Nanobody recognition of a CoA-binding domain-containing protein from Mortierellaceae

A valine on a helix of this CoA-binding domain-containing protein from Mortierellaceae offers its branched, nonpolar side chain to a binder, directly beside a charged aspartate. The binder here is a nanobody, numbered sequentially along its chain, as is the target. All structures and verdicts on binding come from computation, and none has been measured.

Target sequence: MASQQTLVQEWFTSPTQKFAVVGASSNRTKFGNKVLRWYIENGYTAVPVNPKEPTIESLSCVQNLSSLPGNASEYNVSIITPPSITKSVLEEAHKNGIRRVWLQPQVDSPEALAYAKEVGLEIIASGPCVLVDGIPNRKAKL

Starting nanobody: DVQLQASGGGSVQAGGSLRLSCVASQNIDNFFAMGWYRQVPGSQRERVALILFGKPNYAGSVEGRFTISRDNAKNSIYLQMNNLKPEDSAVYYCRAWDDGSYWGQGTQVTVSS

In silico complex, binder last:
């Protein structure tokens, strides 16, 4: 099993990797907004996922993972949800062929972690935070 | 705006202990994370310990020997470093996160064998 540090490095390996943020919010004090802004400010493509808001940080939102532009399976998905619904988000991610998910701090539950292991999702969870551990896009600095 | 003042470094023999302090210029409840990093000349800063949403975590090389703690009344975090080894020698920096992140100035820790 790969270490969490290895999984975080792999999360950012491709300079053209696409990201989605489930639980994105237009409220800049919320963690879902801070995570979205981190991706944008560090040179990555990120799509906010929020069923209630059409636009967040000048980016068009999608309502769910099946609505992601292009092929949803190409996205690495950061998740900021109450633990009680996190497994449902992982089920949706798996259904859409998403391979890598990152449960931001305070998001995981025993059920979600067990599900991810069962279906073979590559999961970062239980500590790492994109705001703390994220790696800026080296291509954006060229 | 945000200022972090690290202190408590010094020289100690292997097996000894040191306690680092980091005082913030504002209420540390405003940060969702605070922690300690260290740097040996010629290397990148590496994380040593972190309190993230109130939950501490540690680098594997220091787990069981170092303890991070917080005192909100003093706007401070601490790093208790026990059973120090020569490889713990480094400049130690505190760091805090809100919408961005802030570094304190370093404090030198030197562990002699």
């Amino acid at each position: 099993m790969a270490s969490q540090q290895t999984l975080v490095q792999e999360w950012f390996t491709s300079p053209t990797q696409k990201f989605a943020v489930v639980g994105a919010s237009s409220n800049r004090t919320k963690f879902g907004n801070k995570v979205l802004r981190w991706y944008i400010e560090n040179g990555y493509t990120a799509v906010p996922v929020n069923p209630k808001e059409p636009t967040i940080e000048s980016l068009s939102c999608v309502q769910n993972l099946s609505s992601l532009p292009g092929n949803a399976s190409e996205y690495n998905v950061s998740i900021i949800t109450p633990p009680s619904i996190t497994k449902s988000v992982l089920e949706e991610a798996h259904k859409n062929g998403i391979r890598r998910v990152w449960l931001q701090p305070q998001v995981d539950s025993p059920e979600a972690l067990a599900y991810a292991k069962e279906v073979g999702l590559e999961i970062i969870a239980s500590g790492p935070c994109v705001l703390v551990d994220g790696i800026p896009n080296r291509k954006a600095k060229l | 705006d945000v200022q972090l003042q690290a202190s408590g470094g010094g020289s100690v023999q292997a097996g000894g202990s040191l306690r680092l302090s980091c005082v913030a210029s504002q209420n540390i409840d405003n940060f969702f994370a605070m922690g300690w990093y260290r740097q040996v000349p010629g290397s990148q800063r590496e994380r040593v310990a972190l309190i993230l949403f109130g939950k501490p975590n540690y680098a594997g090389s220091v787990e069981g020997r170092f303890t991070i703690s917080r005192d909100n009344a003093k706007n401070s975090i601490y790093l208790q470093m026990n059973n120090l080894k020569p490889e713990d020698s480094a400049v130690y920096y505190c760091r805090a996160w809100d919408d961005g992140s802030y570094w304190g100035q370093g404090t030198q820790v030197t562990v002699s064998s």

The valine is the target's Val132, and in the starting model the binder's Leu50 (CDR2) and Trp97 (CDR3) both lie against it. Trp97 also hydrogen-bonds to the backbone of target Leu131, whose side chain meets binder Phe32 (CDR1). From CDR2, Leu52 touches the target's Pro105 and Cys129, and Phe53 its Phe31, Pro105 and Gln106. Salt bridges join framework Arg47 to target Asp133, and CDR3 Asp99 to target Lys34 and Arg37. Each mutant is made from the running best, initially this design, and compared with it.

The A33V mutant is computed to be strongly unfavorable. Binder Ala33, in CDR1, only grazes target Val132, and with valine in its place no reliable complex emerges. A light contact need not mean spare room: the two added methyl groups probably crowd the interface. The starting design remains the running best.

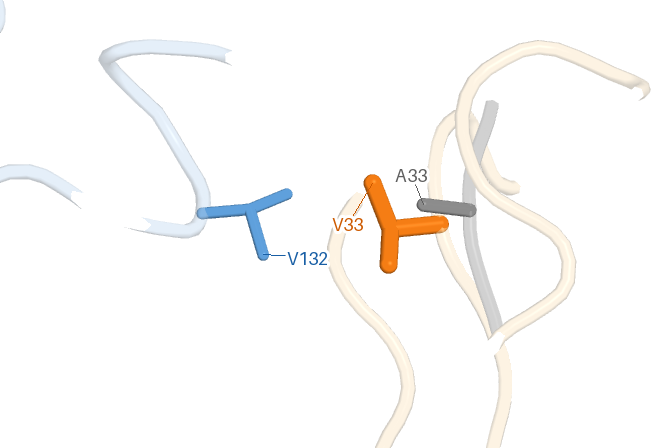
A33V beside target Val132, with the mutant laid onto the earlier pose; in close-ups the old side chain is gray, the new one orange and the target's residues blue. These views use one predicted model apiece and draw its polar contacts as dashes; only those that persist from model to model count as bonds in the text.

D29S/L52R is a predicted gain. Binder position 29, in CDR1, has no consistent contact as either aspartate or serine. At position 52, arginine gives up leucine's contacts with target Pro105 and Cys129, lies along Gly127 and Val132, hydrogen-bonds to the Gly127 backbone and forms a salt bridge with Asp133. Binder Phe32 also gains contacts with target Phe31 and Val132. Arginine's hydrocarbon stem and charged tip seem well matched to a valine beside an aspartate, although this mutant cannot divide the credit. Both changes enter the running best.

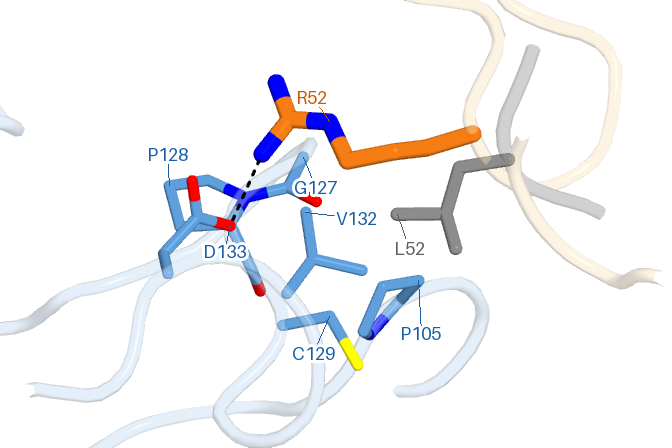
L52R among target Pro105, Gly127, Cys129, Val132 and Asp133.

F53Y/W97V is expected to be a much weaker binder. In the running best, Phe53 nestles among target Phe31, Pro105, Gln106 and Cys129, while Trp97 covers Val132. The mutant cannot be placed with confidence. A hydroxyl may be awkward in the largely nonpolar recess, or valine may be too short to replace an indole, but the effects are inseparable here.

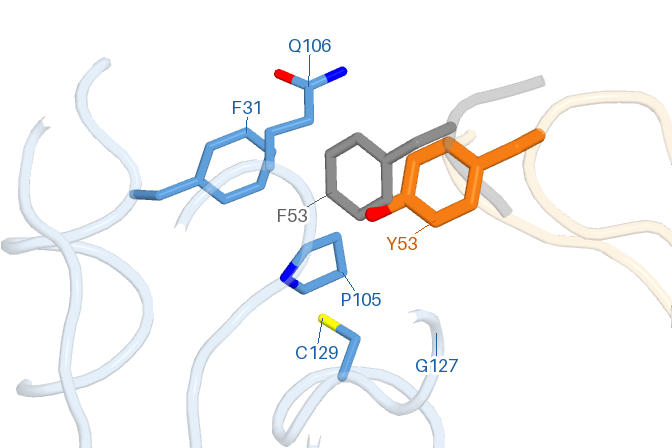
F53Y with target Phe31, Pro105, Gln106, Gly127 and Cys129.

On its own, F53E is predicted to be highly deleterious. The ring that met target Phe31, Pro105, Gln106 and Cys129 becomes a carboxylate, and the model settles on no trustworthy arrangement. None of those residues offers a positive charge, so glutamate would presumably shed water for little return.

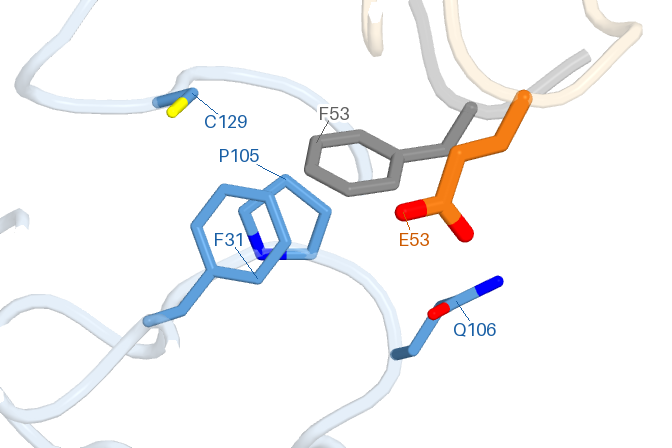
F53E near target Phe31, Pro105, Gln106 and Cys129, with the mutant laid onto the earlier pose.

A33V, now in the background carrying Ser29 and Arg52, is a large predicted loss. Alanine still just brushes target Val132, and valine again leaves the binding mode undefined. The new contacts around the binder's CDR2 do not appear to have made room for it.

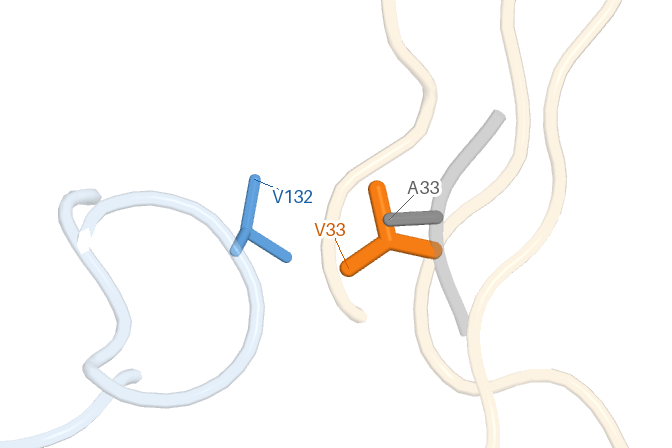
A33V next to target Val132.

The F53H mutant is a poorer predicted binder. Of phenylalanine's contacts with target Phe31, Pro105, Gln106 and Cys129, histidine retains only a faint touch on Gln106. Neighboring binder Arg52 also loses its contact with Val132 and its salt bridge to Asp133. A smaller, more polar ring seems to fill the recess less well, and may leave the adjacent arginine less well positioned.

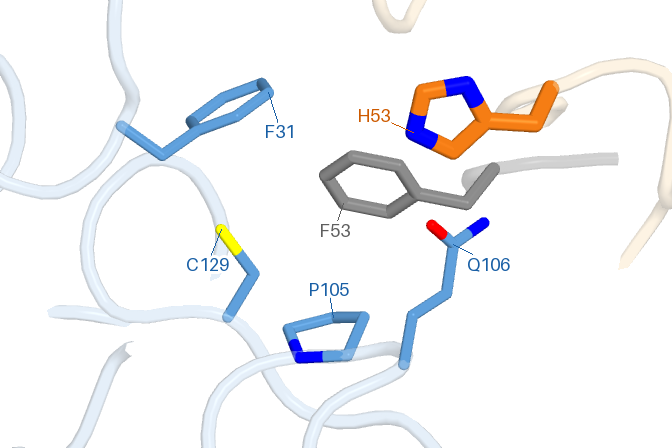
F53H with target Phe31, Pro105, Gln106 and Cys129.

For A33F, the computed effect is strongly unfavorable. A benzyl group replaces the methyl that skimmed target Val132, and no dependable complex is found. Phenylalanine and valine differ in shape but both exceed alanine in size, which points to bulk as the likely problem at binder position 33.

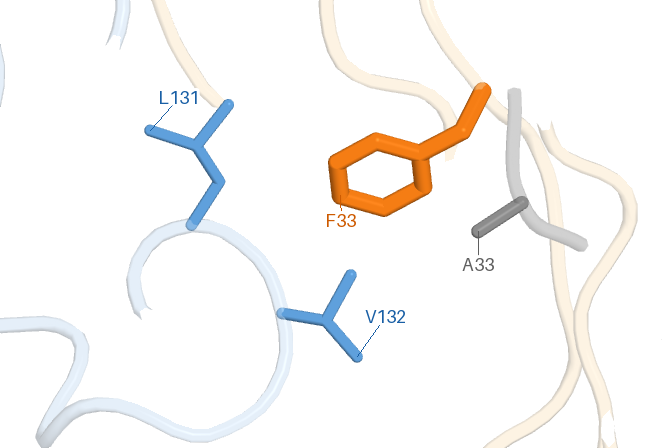
A33F beside target Leu131 and Val132.

L50A/F53L gives a much poorer predicted binder. Both changes trim nonpolar surface from CDR2, where Leu50 rested on target Val132 and Phe53 against Phe31, Pro105, Gln106 and Cys129. The mutant's position on the target is uncertain. Thinning the contact in two places is a plausible cause, though neither change can be blamed individually.

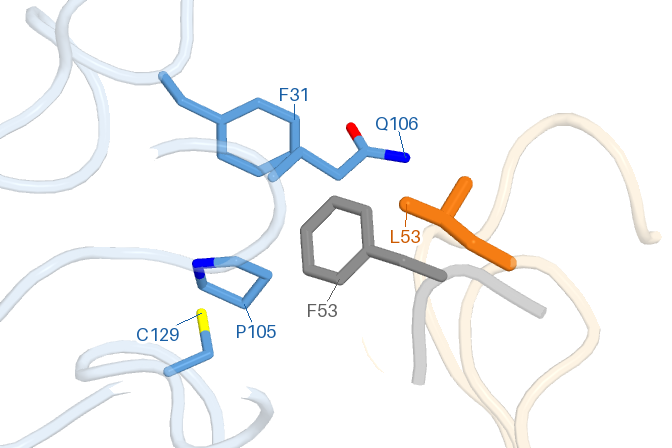
F53L near target Phe31, Pro105, Gln106 and Cys129, with the mutant laid onto the earlier pose.

With R52W/D99E, binding is expected to be far weaker. Binder Arg52 had engaged target Gly127, Val132 and Asp133, and Asp99 had paired with Lys34 and Arg37; the mutant yields no credible docking. Tryptophan cannot form arginine's salt bridge, while glutamate keeps aspartate's charge but holds it one carbon farther out. Either could contribute, so the tolerance of position 99 remains unknown.

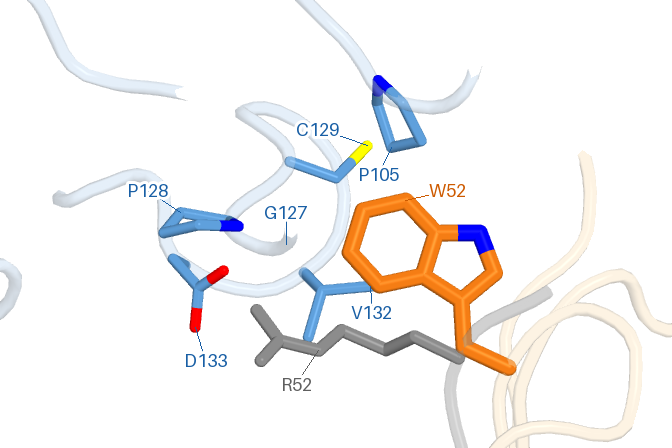
R52W among target Pro105, Gly127, Cys129, Val132 and Asp133.

F32L is predicted to be deleterious. The binder's CDR1 phenylalanine spans target Phe31, Cys129, Leu131 and Val132, whereas leucine reaches only Leu131. Binder Ala33 comes into firmer contact with Val132, but Arg52 loses Val132, Phe53 loses target Phe31, and Asp99 loses its salt bridge to Arg37. The broad ring probably ties these parts of the site together in a way that hydrophobicity alone does not.

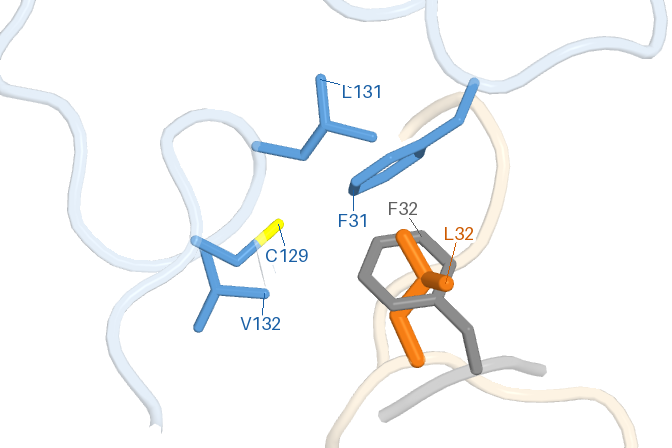
F32L with target Phe31, Cys129, Leu131 and Val132.

A predicted loss follows from W97Y. Tyrosine lies against target Val132 just as tryptophan did, and the visible difference is that binder Arg52 no longer does. The larger indole may help seat the residues around the valine, but the contacts explain this result only in part.

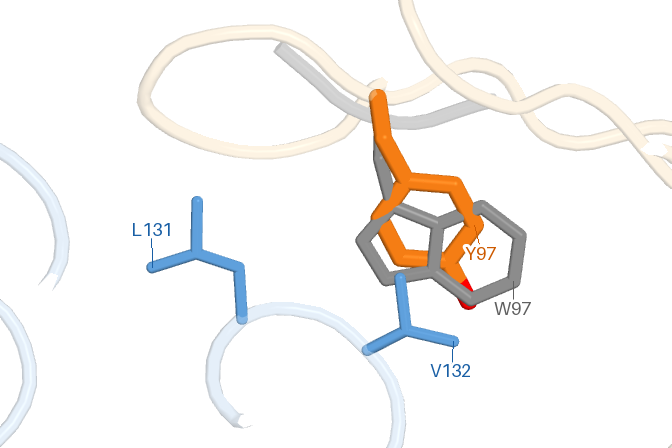
W97Y beside target Leu131 and Val132.

The M34V mutant is predicted to be beneficial. Neither methionine nor valine at this CDR1 position makes a lasting contact with the target, so the contacts do not account for the result. This side chain usually points into a nanobody's core, and valine might adjust the support for nearby Phe32 and Ala33, though that is conjecture. Val34 joins Ser29 and Arg52 in the running best.

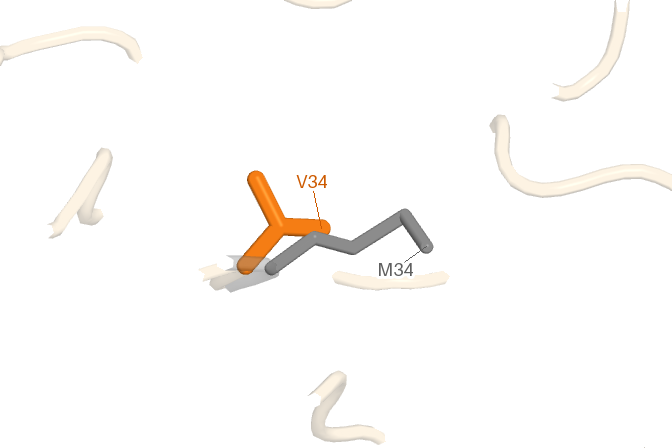
M34V, with no target residue close enough to be drawn.

The reversion R52L is computed to be unfavorable. Leucine returns to target Pro105 and Cys129, giving up the hydrogen bond to Gly127, the salt bridge to Asp133 and the contacts with Gly127 and Val132. Binder Phe32 also parts from Val132, and Phe53 from Cys129. Because Ser29 stays in place, this mutant isolates a predicted benefit of arginine, most likely from its ability to make polar and nonpolar contacts at once.

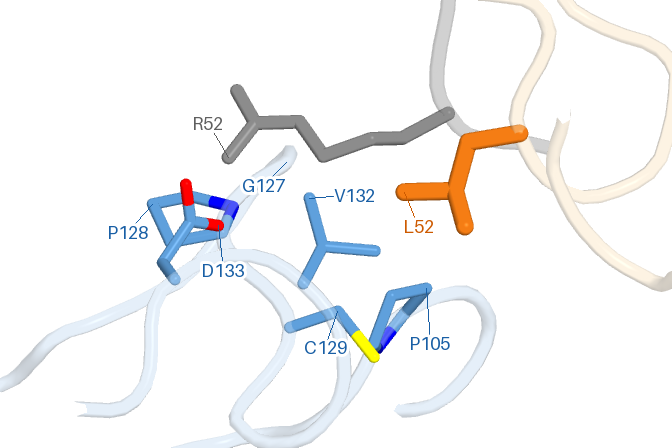
R52L among target Pro105, Gly127, Cys129, Val132 and Asp133.

A33V/R52L is a large predicted loss. It enlarges the binder side chain that grazes target Val132 and removes the arginine that reaches Gly127 and Asp133, leaving no well-defined complex. Since R52L alone still docks and costs less, Val33 probably accounts for the added damage.

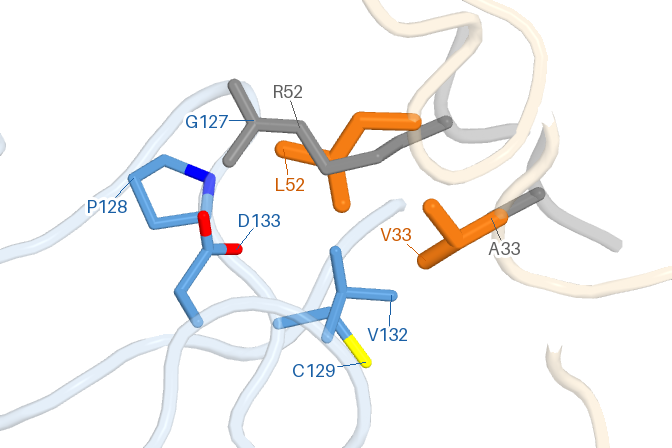
A33V/R52L near target Gly127, Cys129, Val132 and Asp133, with the mutant laid onto the earlier pose.

A33V alone, in the Val34 background, is expected to be a far weaker binder. The alanine's glancing contact with target Val132 once more gives way to a complex that cannot be modelled reliably. The same result in three backgrounds suggests a persistent limit on space at this position.

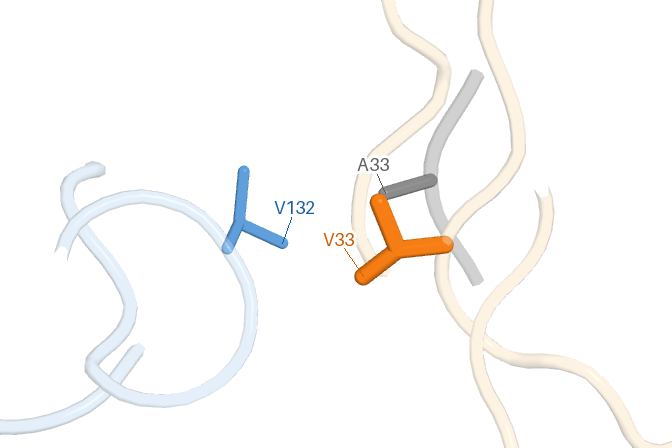
A33V next to target Val132.

The pair A33V/F53E is predicted to be severely deleterious. Binder Ala33 had sat at the edge of target Val132, and Phe53 against Phe31, Pro105 and Cys129. The mutant has no convincing placement. Each change has already brought a large predicted loss by itself, and nothing suggests that one compensates for the other.

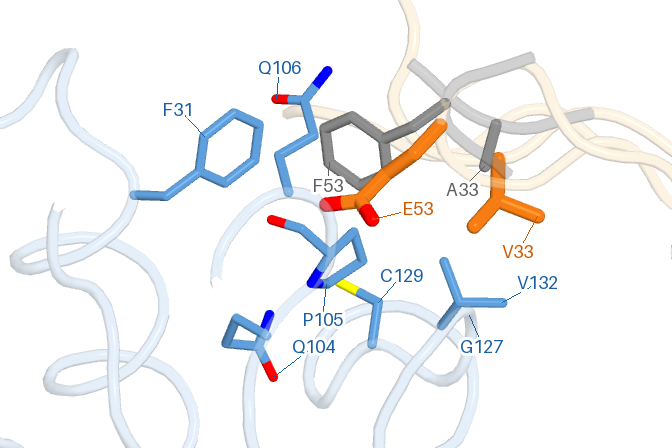
A33V/F53E near target Phe31, Pro105, Gln106, Cys129 and Val132, with the mutant laid onto the earlier pose.

F53E, in the Val34 background, is computed to be strongly unfavorable. This time a complex can be examined: glutamate keeps a contact with target Phe31 but loses Pro105 and Cys129. Binder Arg52 picks up those two residues and leaves Val132. The arginine appears to drift toward the surface vacated by the ring, without making up for its absence.

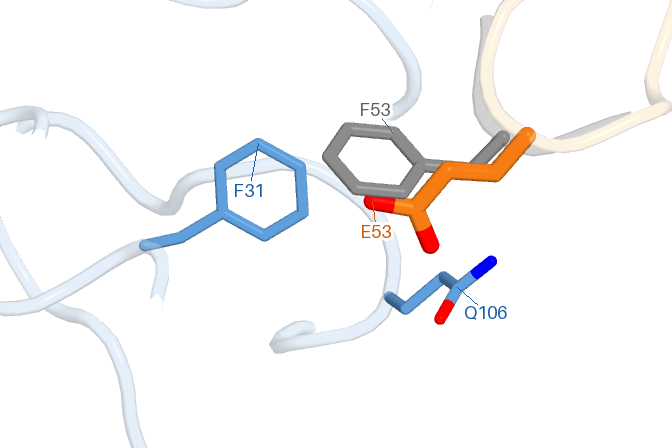
F53E with target Phe31 and Gln106, with the old binder laid onto the new pose.

The F53M mutant is a much poorer predicted binder. Methionine, too, holds on to target Phe31 while losing Pro105 and Cys129, although binder Phe32 gains a contact with Cys129. Methionine is uncharged and hydrophobic, so charge cannot be the whole explanation at position 53. Taken with glutamate and the milder predicted loss for histidine, it suggests that the recess prefers a flat, rigid ring, ideally a nonpolar one.

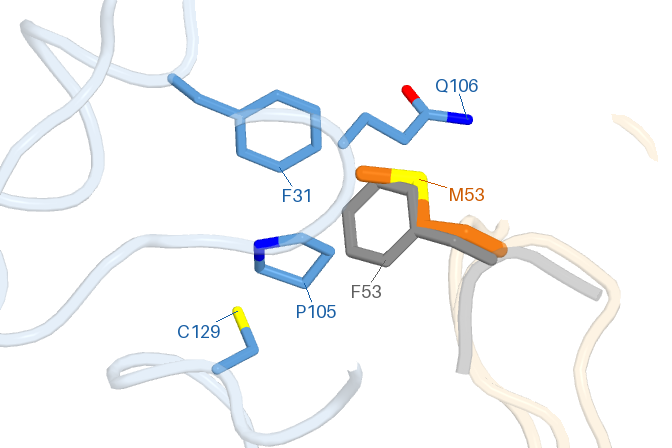
F53M with target Phe31, Pro105, Gln106 and Cys129.

The best design overall carries D29S/M34V/L52R. It is a much better predicted binder than the starting nanobody, with an interface modelled at moderate confidence.

Final nanobody: DVQLQASGGGSVQAGGSLRLSCVASQNISNFFAVGWYRQVPGSQRERVALIRFGKPNYAGSVEGRFTISRDNAKNSIYLQMNNLKPEDSAVYYCRAWDDGSYWGQGTQVTVSS

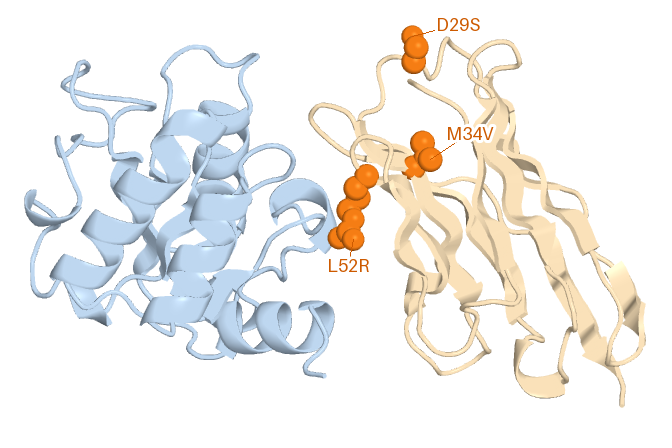
The whole final complex, with the target in pale blue, the binder in pale orange and the side chains changed by D29S/M34V/L52R as orange spheres.

For this target, the predictions favor broad aromatic side chains over a nonpolar center, with complementary charges at its edge. Binder position 32 calls for phenylalanine across target Phe31, Leu131 and Val132, and position 53 for phenylalanine against Phe31, Pro105 and Cys129. Position 97 prefers tryptophan, which in the final model covers Val132 and hydrogen-bonds to the Leu131 backbone. At position 52, arginine is favored for lying along Val132 while reaching the Gly127 backbone and Asp133. Binder Leu50 on Val132, Arg47 paired with Asp133 and Asp99 paired with Lys34 complete the interface, though none was changed singly. Away from the contact surface, valine is preferred to methionine at binder position 34, while Ser29 has no separately established benefit.

The predictions argue against enlarging the binder's Ala33, putting a charged, polar or flexible side chain at position 53, shrinking the aromatic residues at 32 and 97, and trading the arginine at 52 for a purely nonpolar side chain.